Side-chain replacements in a minibinder against a single-stranded DNA-binding protein

The target was a single-stranded DNA-binding protein from the Terrabacteria group, possibly one domain of it. Its site was a patch of β-strands with mixed nonpolar and polar side chains, bordered by a helix and the chain termini.

Target sequence: MNKVILIGRTTKDIELKGDETKVANFTLAVIRNVNKEVTDFIPCVAFNHKAEILEKYVKKGNKVAIQGNIQISKYEKDGKTEYNTQVVVDEVFLQ

Starting binder, 93 residues: GGEDEDVEMLDDDEMLLVVLMMKMILADDVERILRRGERELRKNVKDPKRAERLVKALREFAREVKENRDRGPEFEEYMNARLYEILRELRRQ

Predicted complex (target, then binder):
């Protein structure tokens, strides 16, 4: 099982990219429950219909709730293996 | 998500309920989430009549999670569909 729940605020207005597959990359600012002075900035990605909804309705600083899954991309840079971690949106709820 | 013409923005109370329901979909111990969720709803929802309607919705959802847990790969899709239906029902009340 690979599932995560995030409740946070977007850091920027969401830009829609892509052609056949629509893509919205965005960052959620999530305040830690046990230490409210610390904010995590979690990279998220949404595709197609969910990307379109996010671009259309979500402005900078809006609160959203997400069901997602963690995906790690592997790539080579200067002979070294690099990893990129994102939360892929499965469901989104807008406030 | 909903469709574009059906996208509905949640208020604070609805967001709290949705977060609690989402936690139940992933939880092993649905009853613990329910007990904590009932307390949170009664504490944070200012209108007591609305608080009790949301508590009843959360209880119904908890029961459905337990009843449908063995659906296999369709469990999450089924429960998310029920989540949206429950939100719509609450708005008609």

The binder's first and fourth helices lay over the target's strands around I5, I7, A65 and F93. A short binder strand paired with target L94, and the preceding loop reached target H49, I53 and Y57. All structures were predicted, and every effect on binding described here came from calculation rather than experiment.

Each candidate was made from, and compared with, the best design so far, called the incumbent. Replacements always refer to the binder.

1. M15T and E76L altered a methionine that packed on target A65 and Q95 and a glutamate that formed a salt bridge with target K3. Computed binding went down sharply, and the starting design stayed. No reliable complex was predicted. Threonine probably lacked methionine's reach, and leucine could not pair with a charge, but their effects were not separated.

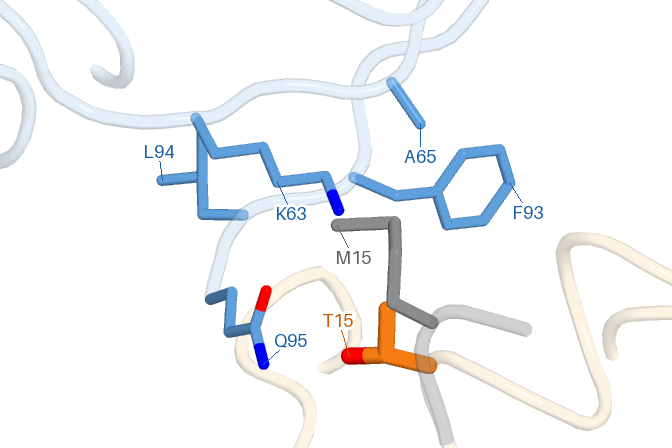
M15T near target A65, F93 and Q95, with the old side chain gray, the new one orange and target residues blue. Here and below, any dashes link polar atoms that lie close in one sampled model; a bond that most other predictions lack is treated as absent in the text.

2. V7P changed a loop residue resting on target I53 and Y57, and Y84K a fourth-helix tyrosine that hydrogen-bonded to target E91 and packed on F93. The pair was computed to be favorable and became the incumbent. P7 added contact with target L94, while K84 formed a salt bridge with E91 and still lay against F93. Binder D6 gained a hydrogen bond to target Y57, and binder D4 lost its salt bridge with target K56. A stiffer loop, charge pairing or both may have helped.

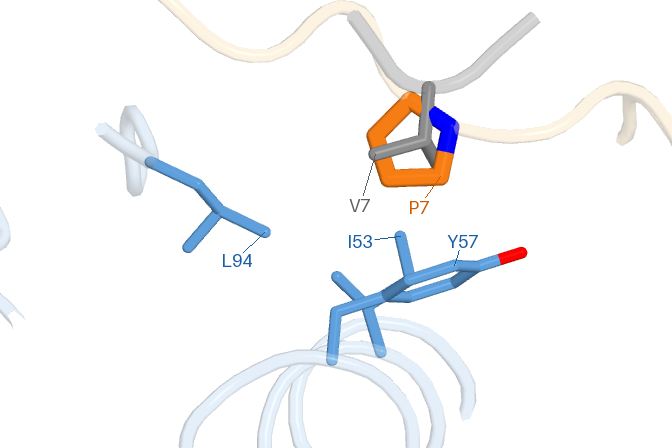
V7P with target I53, Y57 and L94.

3. L26V, K56R and N80M came next. L26 had packed on target K3 and I5, N80 had hydrogen-bonded to target Q67, and binder K56 had no stable partner. Computed binding was essentially unchanged, so the incumbent stood. V26 touched target M1 and K3, M80 packed on target E91 and F93, and R56 stayed clear. Binder M15 also reached target I7. New packing may have offset the lost interactions.

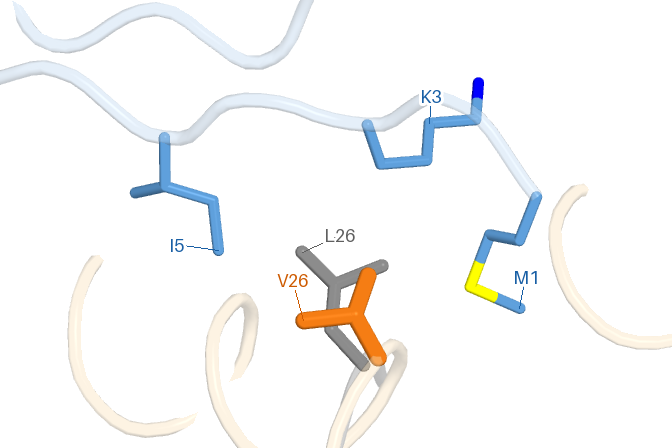
L26V with target M1, K3 and I5.

4. M9F replaced a strand residue lying on target L94 and Q95, and K66E reversed a charge away from the interface. The combination was computed to be about neutral and was not kept. F9 retained the methionine's contacts and extended to target Y57, so the site appeared to have room for an aromatic ring.

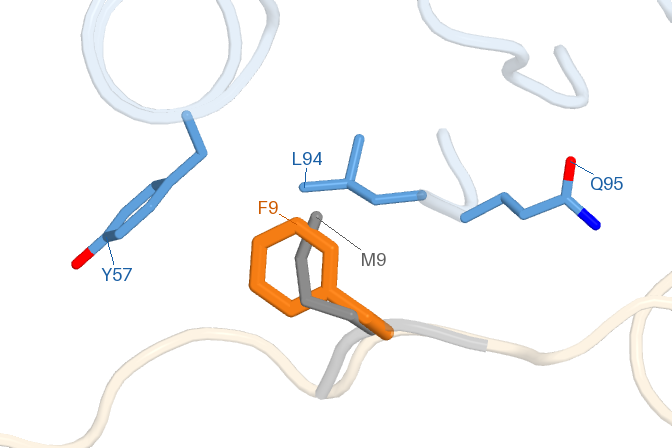
M9F with target Y57, L94 and Q95.

5. P7V, N80Q and L83M changed the proline on target I53, Y57 and L94, the asparagine bonded to target Q67, and a leucine on target F93. Together they were computed to be strongly unfavorable and were dropped. Q80 and M83 kept their predecessors' partners, and binder M15 gained target I7 and V64. However, V7 missed L94 and binder D6 lost its bond to Y57, suggesting that the loop had loosened.

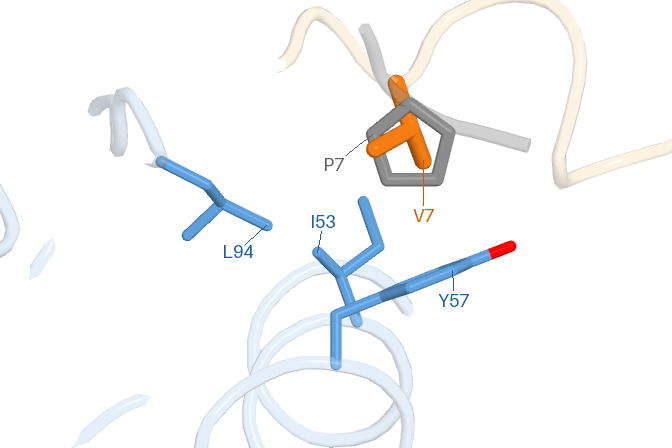
P7V with target I53, Y57 and L94.

6. This candidate combined M15Q, E76S, N80D and L83I. The old residues had contacted target A65 and Q95, K3, Q67, and F93, respectively. Computed binding fell steeply, and the set was discarded. The binder had no dependable placement. Added polarity at position 15 and removal of the charge facing K3 were plausible causes, among several.

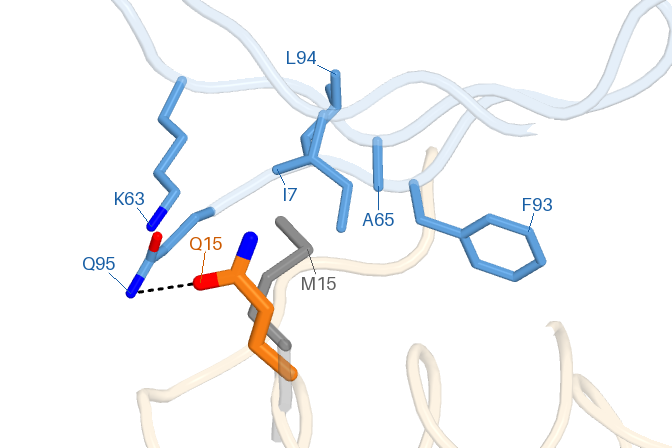
M15Q with target I7, A65, F93 and Q95.

7. E3T, N80Q, L83M and K84V affected a loop residue with no lasting contact, the partner of target Q67, and residues on target F93, of which K84 also paired with E91. A large drop in computed binding left the incumbent in place. Q80 kept Q67 and added E91, and M83 kept F93, but V84 engaged nothing steadily. Binder E76 also stopped packing on target K3. Valine, short and uncharged, probably could not stand in for lysine.

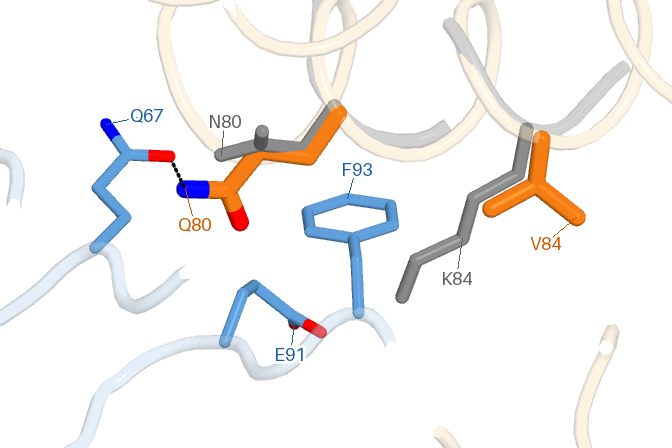
N80Q and K84V with target Q67, E91 and F93.

8. M9L, L10M and M15I exchanged nonpolar residues. M9 had lain on target L94 and Q95, and M15 on A65 and Q95; L10 had packed on target F93 and L94, with a backbone hydrogen bond to the latter. The set was computed to be highly unfavorable and was rejected. No convincing bound arrangement emerged, suggesting that shape mattered here as well as hydrophobicity.

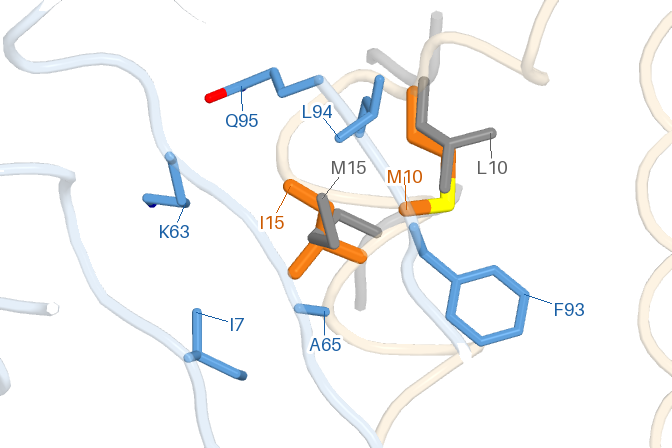
M15I and L10M with target I7, A65, F93 and L94.

9. E8R replaced a glutamate that grazed target L94, and L83D the leucine on target F93. Computed binding went down substantially, and neither was retained. R8 remained marginal, while D83 almost lost touch with F93. A short carboxylate beside an aromatic ring offers little packing and is costly to shield from water, making it the likelier cause.

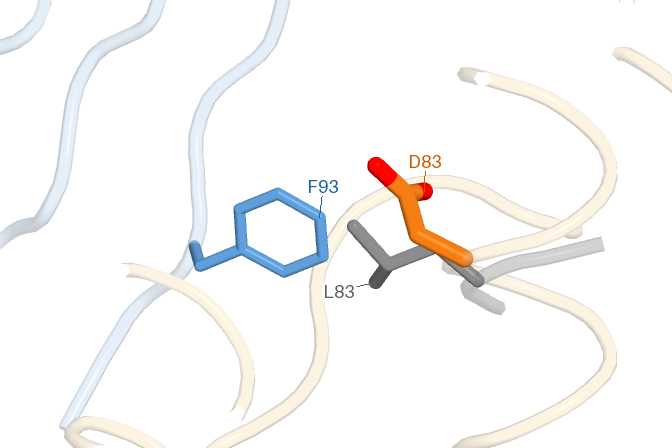
L83D with target F93.

10. E3D, D11Q, V18I and K23L were introduced together. V18 had packed on target F93, D11 and K23 had brushed target Q95 and I5, respectively, and binder E3 had been free. The result was computed to be very unfavorable and was set aside. The binder adopted a different pose, with I18 on target I7 and the other new residues unengaged. The extra bulk at position 18 may have disturbed the fit.

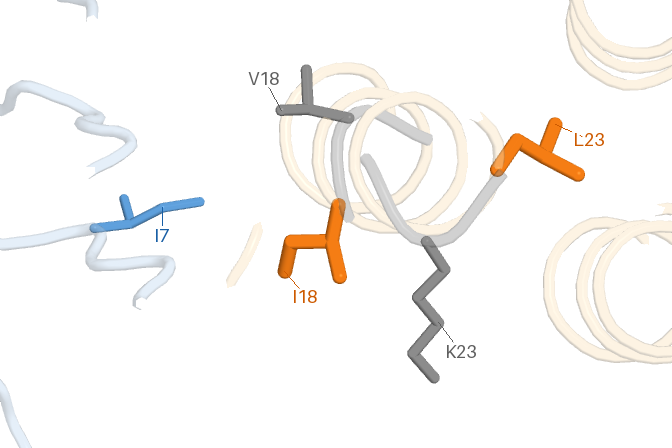
V18I and K23L with target I7, the old binder laid onto the new pose.

11. D6P, K23L and K84R altered the aspartate that hydrogen-bonded and packed against target Y57, the lysine skimming target I5, and the lysine on target E91 and F93. Computed binding dropped far below the incumbent's, and the candidate was abandoned. Its position on the target was uncertain. Proline removed a hydrogen-bonding side chain and may have strained the loop, although the other replacements could have contributed.

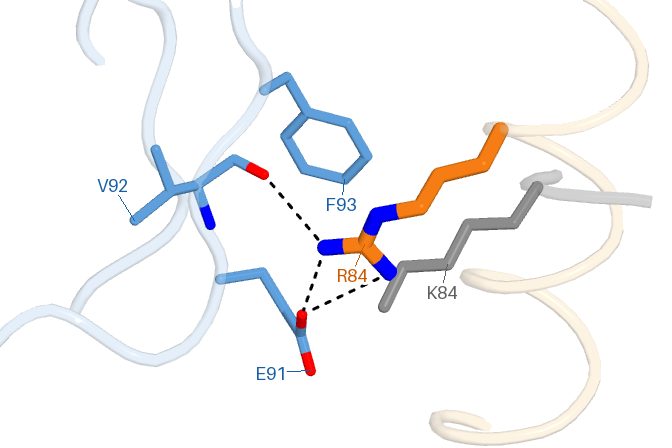
K84R with target E91, V92 and F93.

12. P7I, L10M and E76W changed the proline on target I53, Y57 and L94, the leucine on target F93 and L94, and the glutamate paired with target K3. They were computed to be markedly unfavorable and were not adopted. M10 kept its backbone bond, but neither it nor binder I7 packed on L94, and binder D6 lost its bond to Y57. W76 lay on target M1 and K3 without a salt bridge. These losses probably outweighed the tryptophan's added surface.

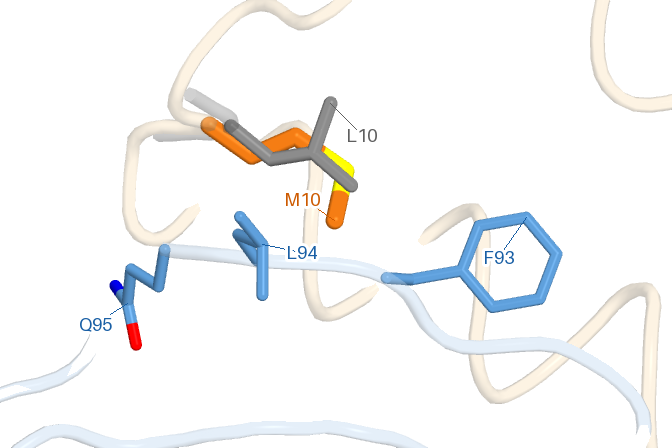
L10M with target F93, L94 and Q95.

13. G1S changed the terminal residue, which lightly touched target H49, and L10E the strand leucine on target F93 and L94. Computed binding declined heavily, so the incumbent remained. No trustworthy complex was obtained. A charge at the nonpolar strand junction seemed a likelier explanation than serine at the chain's tip.

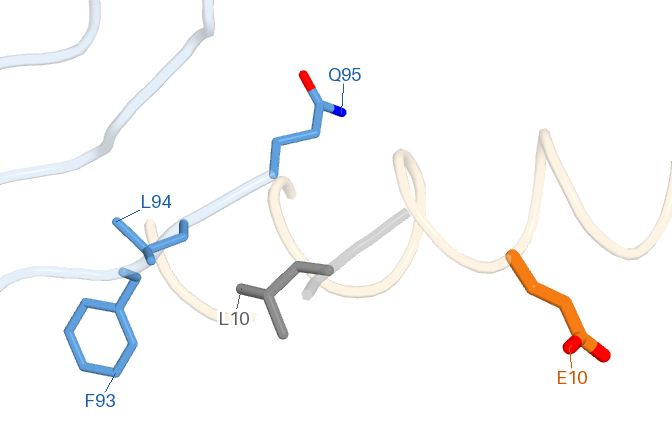
L10E, laid onto the earlier design's pose, with target F93, L94 and Q95.

14. E8I, M9F and N80M replaced the glutamate grazing target L94, the methionine on target L94 and Q95, and the asparagine bonded to target Q67. Computed binding went up, giving a new incumbent. I8 packed on F93 and formed a backbone hydrogen bond with L94, F9 lay on Y57 and L94, and M80 packed on E91. Binder E5 gained a backbone bond to target H49, binder D12 a salt bridge with target K63, and binder M15 contact with target I7. The D6 bond to Y57 and the P7 contact with L94 disappeared. M9F and N80M had appeared in neutral candidates, which pointed to strand-favoring isoleucine extending the pairing, but E8I was never tested alone.

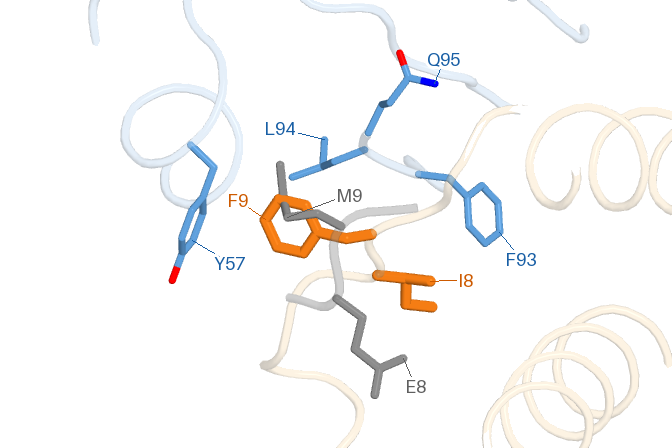
M9F and E8I with target Y57, F93, L94 and Q95.

15. K23Q, I33V, K49R and K66E involved the second and third helices, away from the target, and the first-helix lysine skimming target I5. The group was computed to be favorable and was carried forward as the incumbent. Q23 still only brushed I5, and the others remained out of contact. The contacts did not explain the gain.

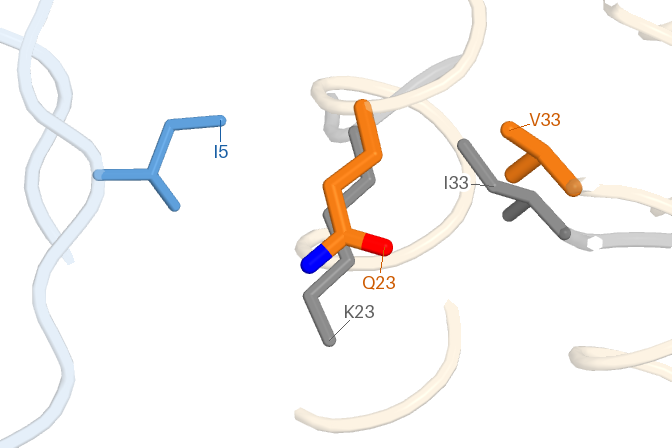
K23Q and I33V with target I5.

16. L10K and K84D changed the leucine that packed on target F93 and paired with L94, and the lysine on target E91 and F93. Computed binding fell greatly, and both were discarded. The prediction settled on no credible pose. K10 would bring charge to a nonpolar contact, and D84 would be expected to repel E91.

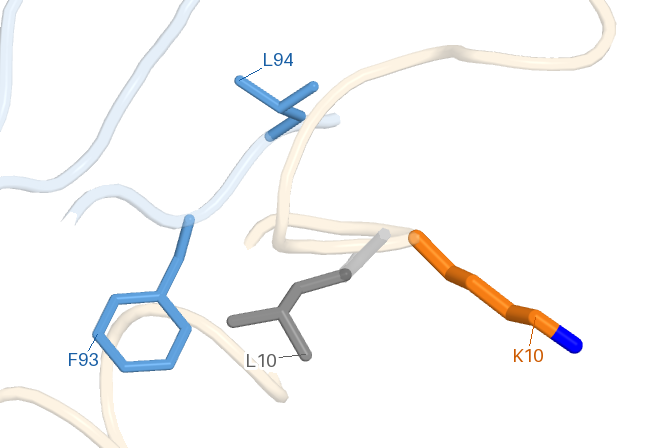
L10K, laid onto the earlier design's pose, with target F93 and L94.

17. D4E, F9M, V18N and K84R were combined. D4 had grazed target H49, F9 had covered target Y57 and L94, and V18 and K84 had lain on target F93, with K84 also paired to E91. The candidate was computed to be strongly unfavorable and was dropped. E4 stayed marginal and binder E5 packed on H49, but M9 lost Y57 and binder M15 lost target I7. R84 kept the salt bridge but left F93, where N18 now placed a polar group. Reduced nonpolar coverage was the probable cost.

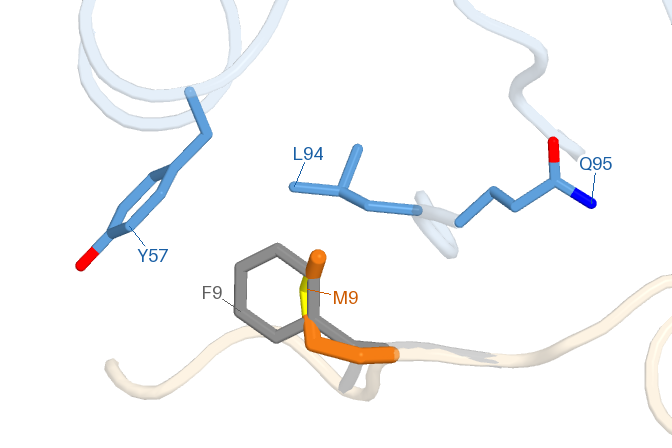
F9M with target Y57, L94 and Q95.

18. G2N and E3P altered the N-terminal loop, where G2 had no regular partner and E3 lightly touched target H49. Computed binding hardly moved, and the incumbent was retained. Neither new residue held a contact, although binder E5 packed on H49. These positions apparently contributed little.

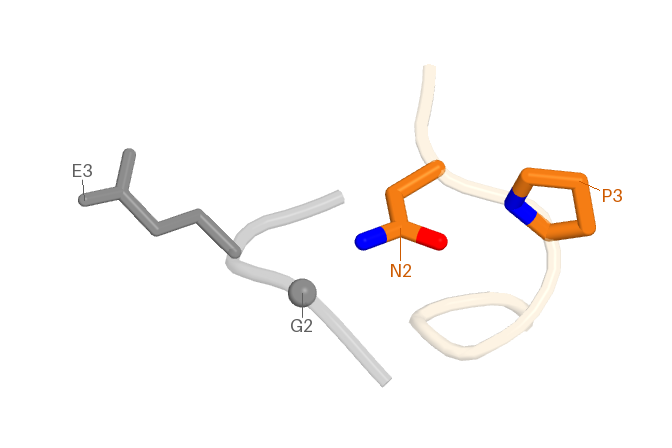
E3P and G2N, with the old binder laid onto the new pose and no target residue near enough to draw.

Candidate 15 was the best design overall, with a confidently predicted interface and computed binding far above that of the start. It carried V7P, E8I, M9F, K23Q, I33V, K49R, K66E, N80M and Y84K.

Final sequence: GGEDEDPIFLDDDEMLLVVLMMQMILADDVERVLRRGERELRKNVKDPRRAERLVKALREFAREVEENRDRGPEFEEYMMARLKEILRELRRQ

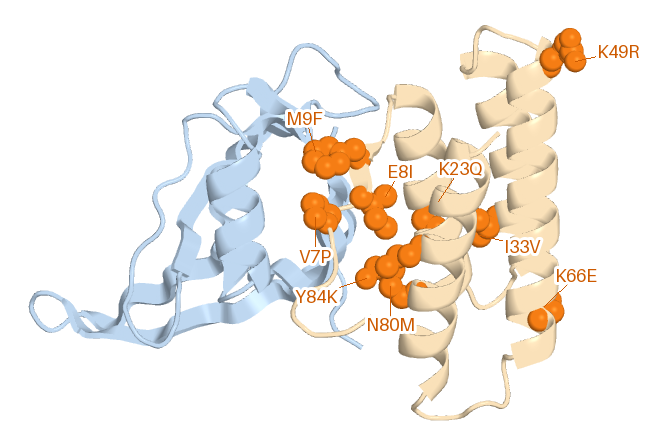
The final complex, with the target pale blue, the binder pale orange and side chains differing from the start as orange spheres.

Because replacements came in groups, preferences at single positions remained inferences. The predictions favored a nonpolar binder strand, with I8 and L10 bonded through their backbones to target L94, flanked by P7 and F9 against the target helix at Y57. They favored surrounding target F93 with binder I8, L10, V18, M22, L83 and L87. The long M15 side chain lay among target I7, V64 and A65, while binder V19, M22 and L26 covered target I5. Position 80 accommodated methionine against target E91.

Around this core, the predictions favored complementary charges: binder D12 with target K63, E76 with target K3, and K84 with target E91, the lysine also packing on F93. The changes to avoid, judging from candidates with much lower computed binding, were charges at binder positions 10 and 83, shorter or polar residues at 15, polarity or extra bulk at 18, loss of the proline at 7 or the acid at 76, and valine, aspartate or even arginine at 84.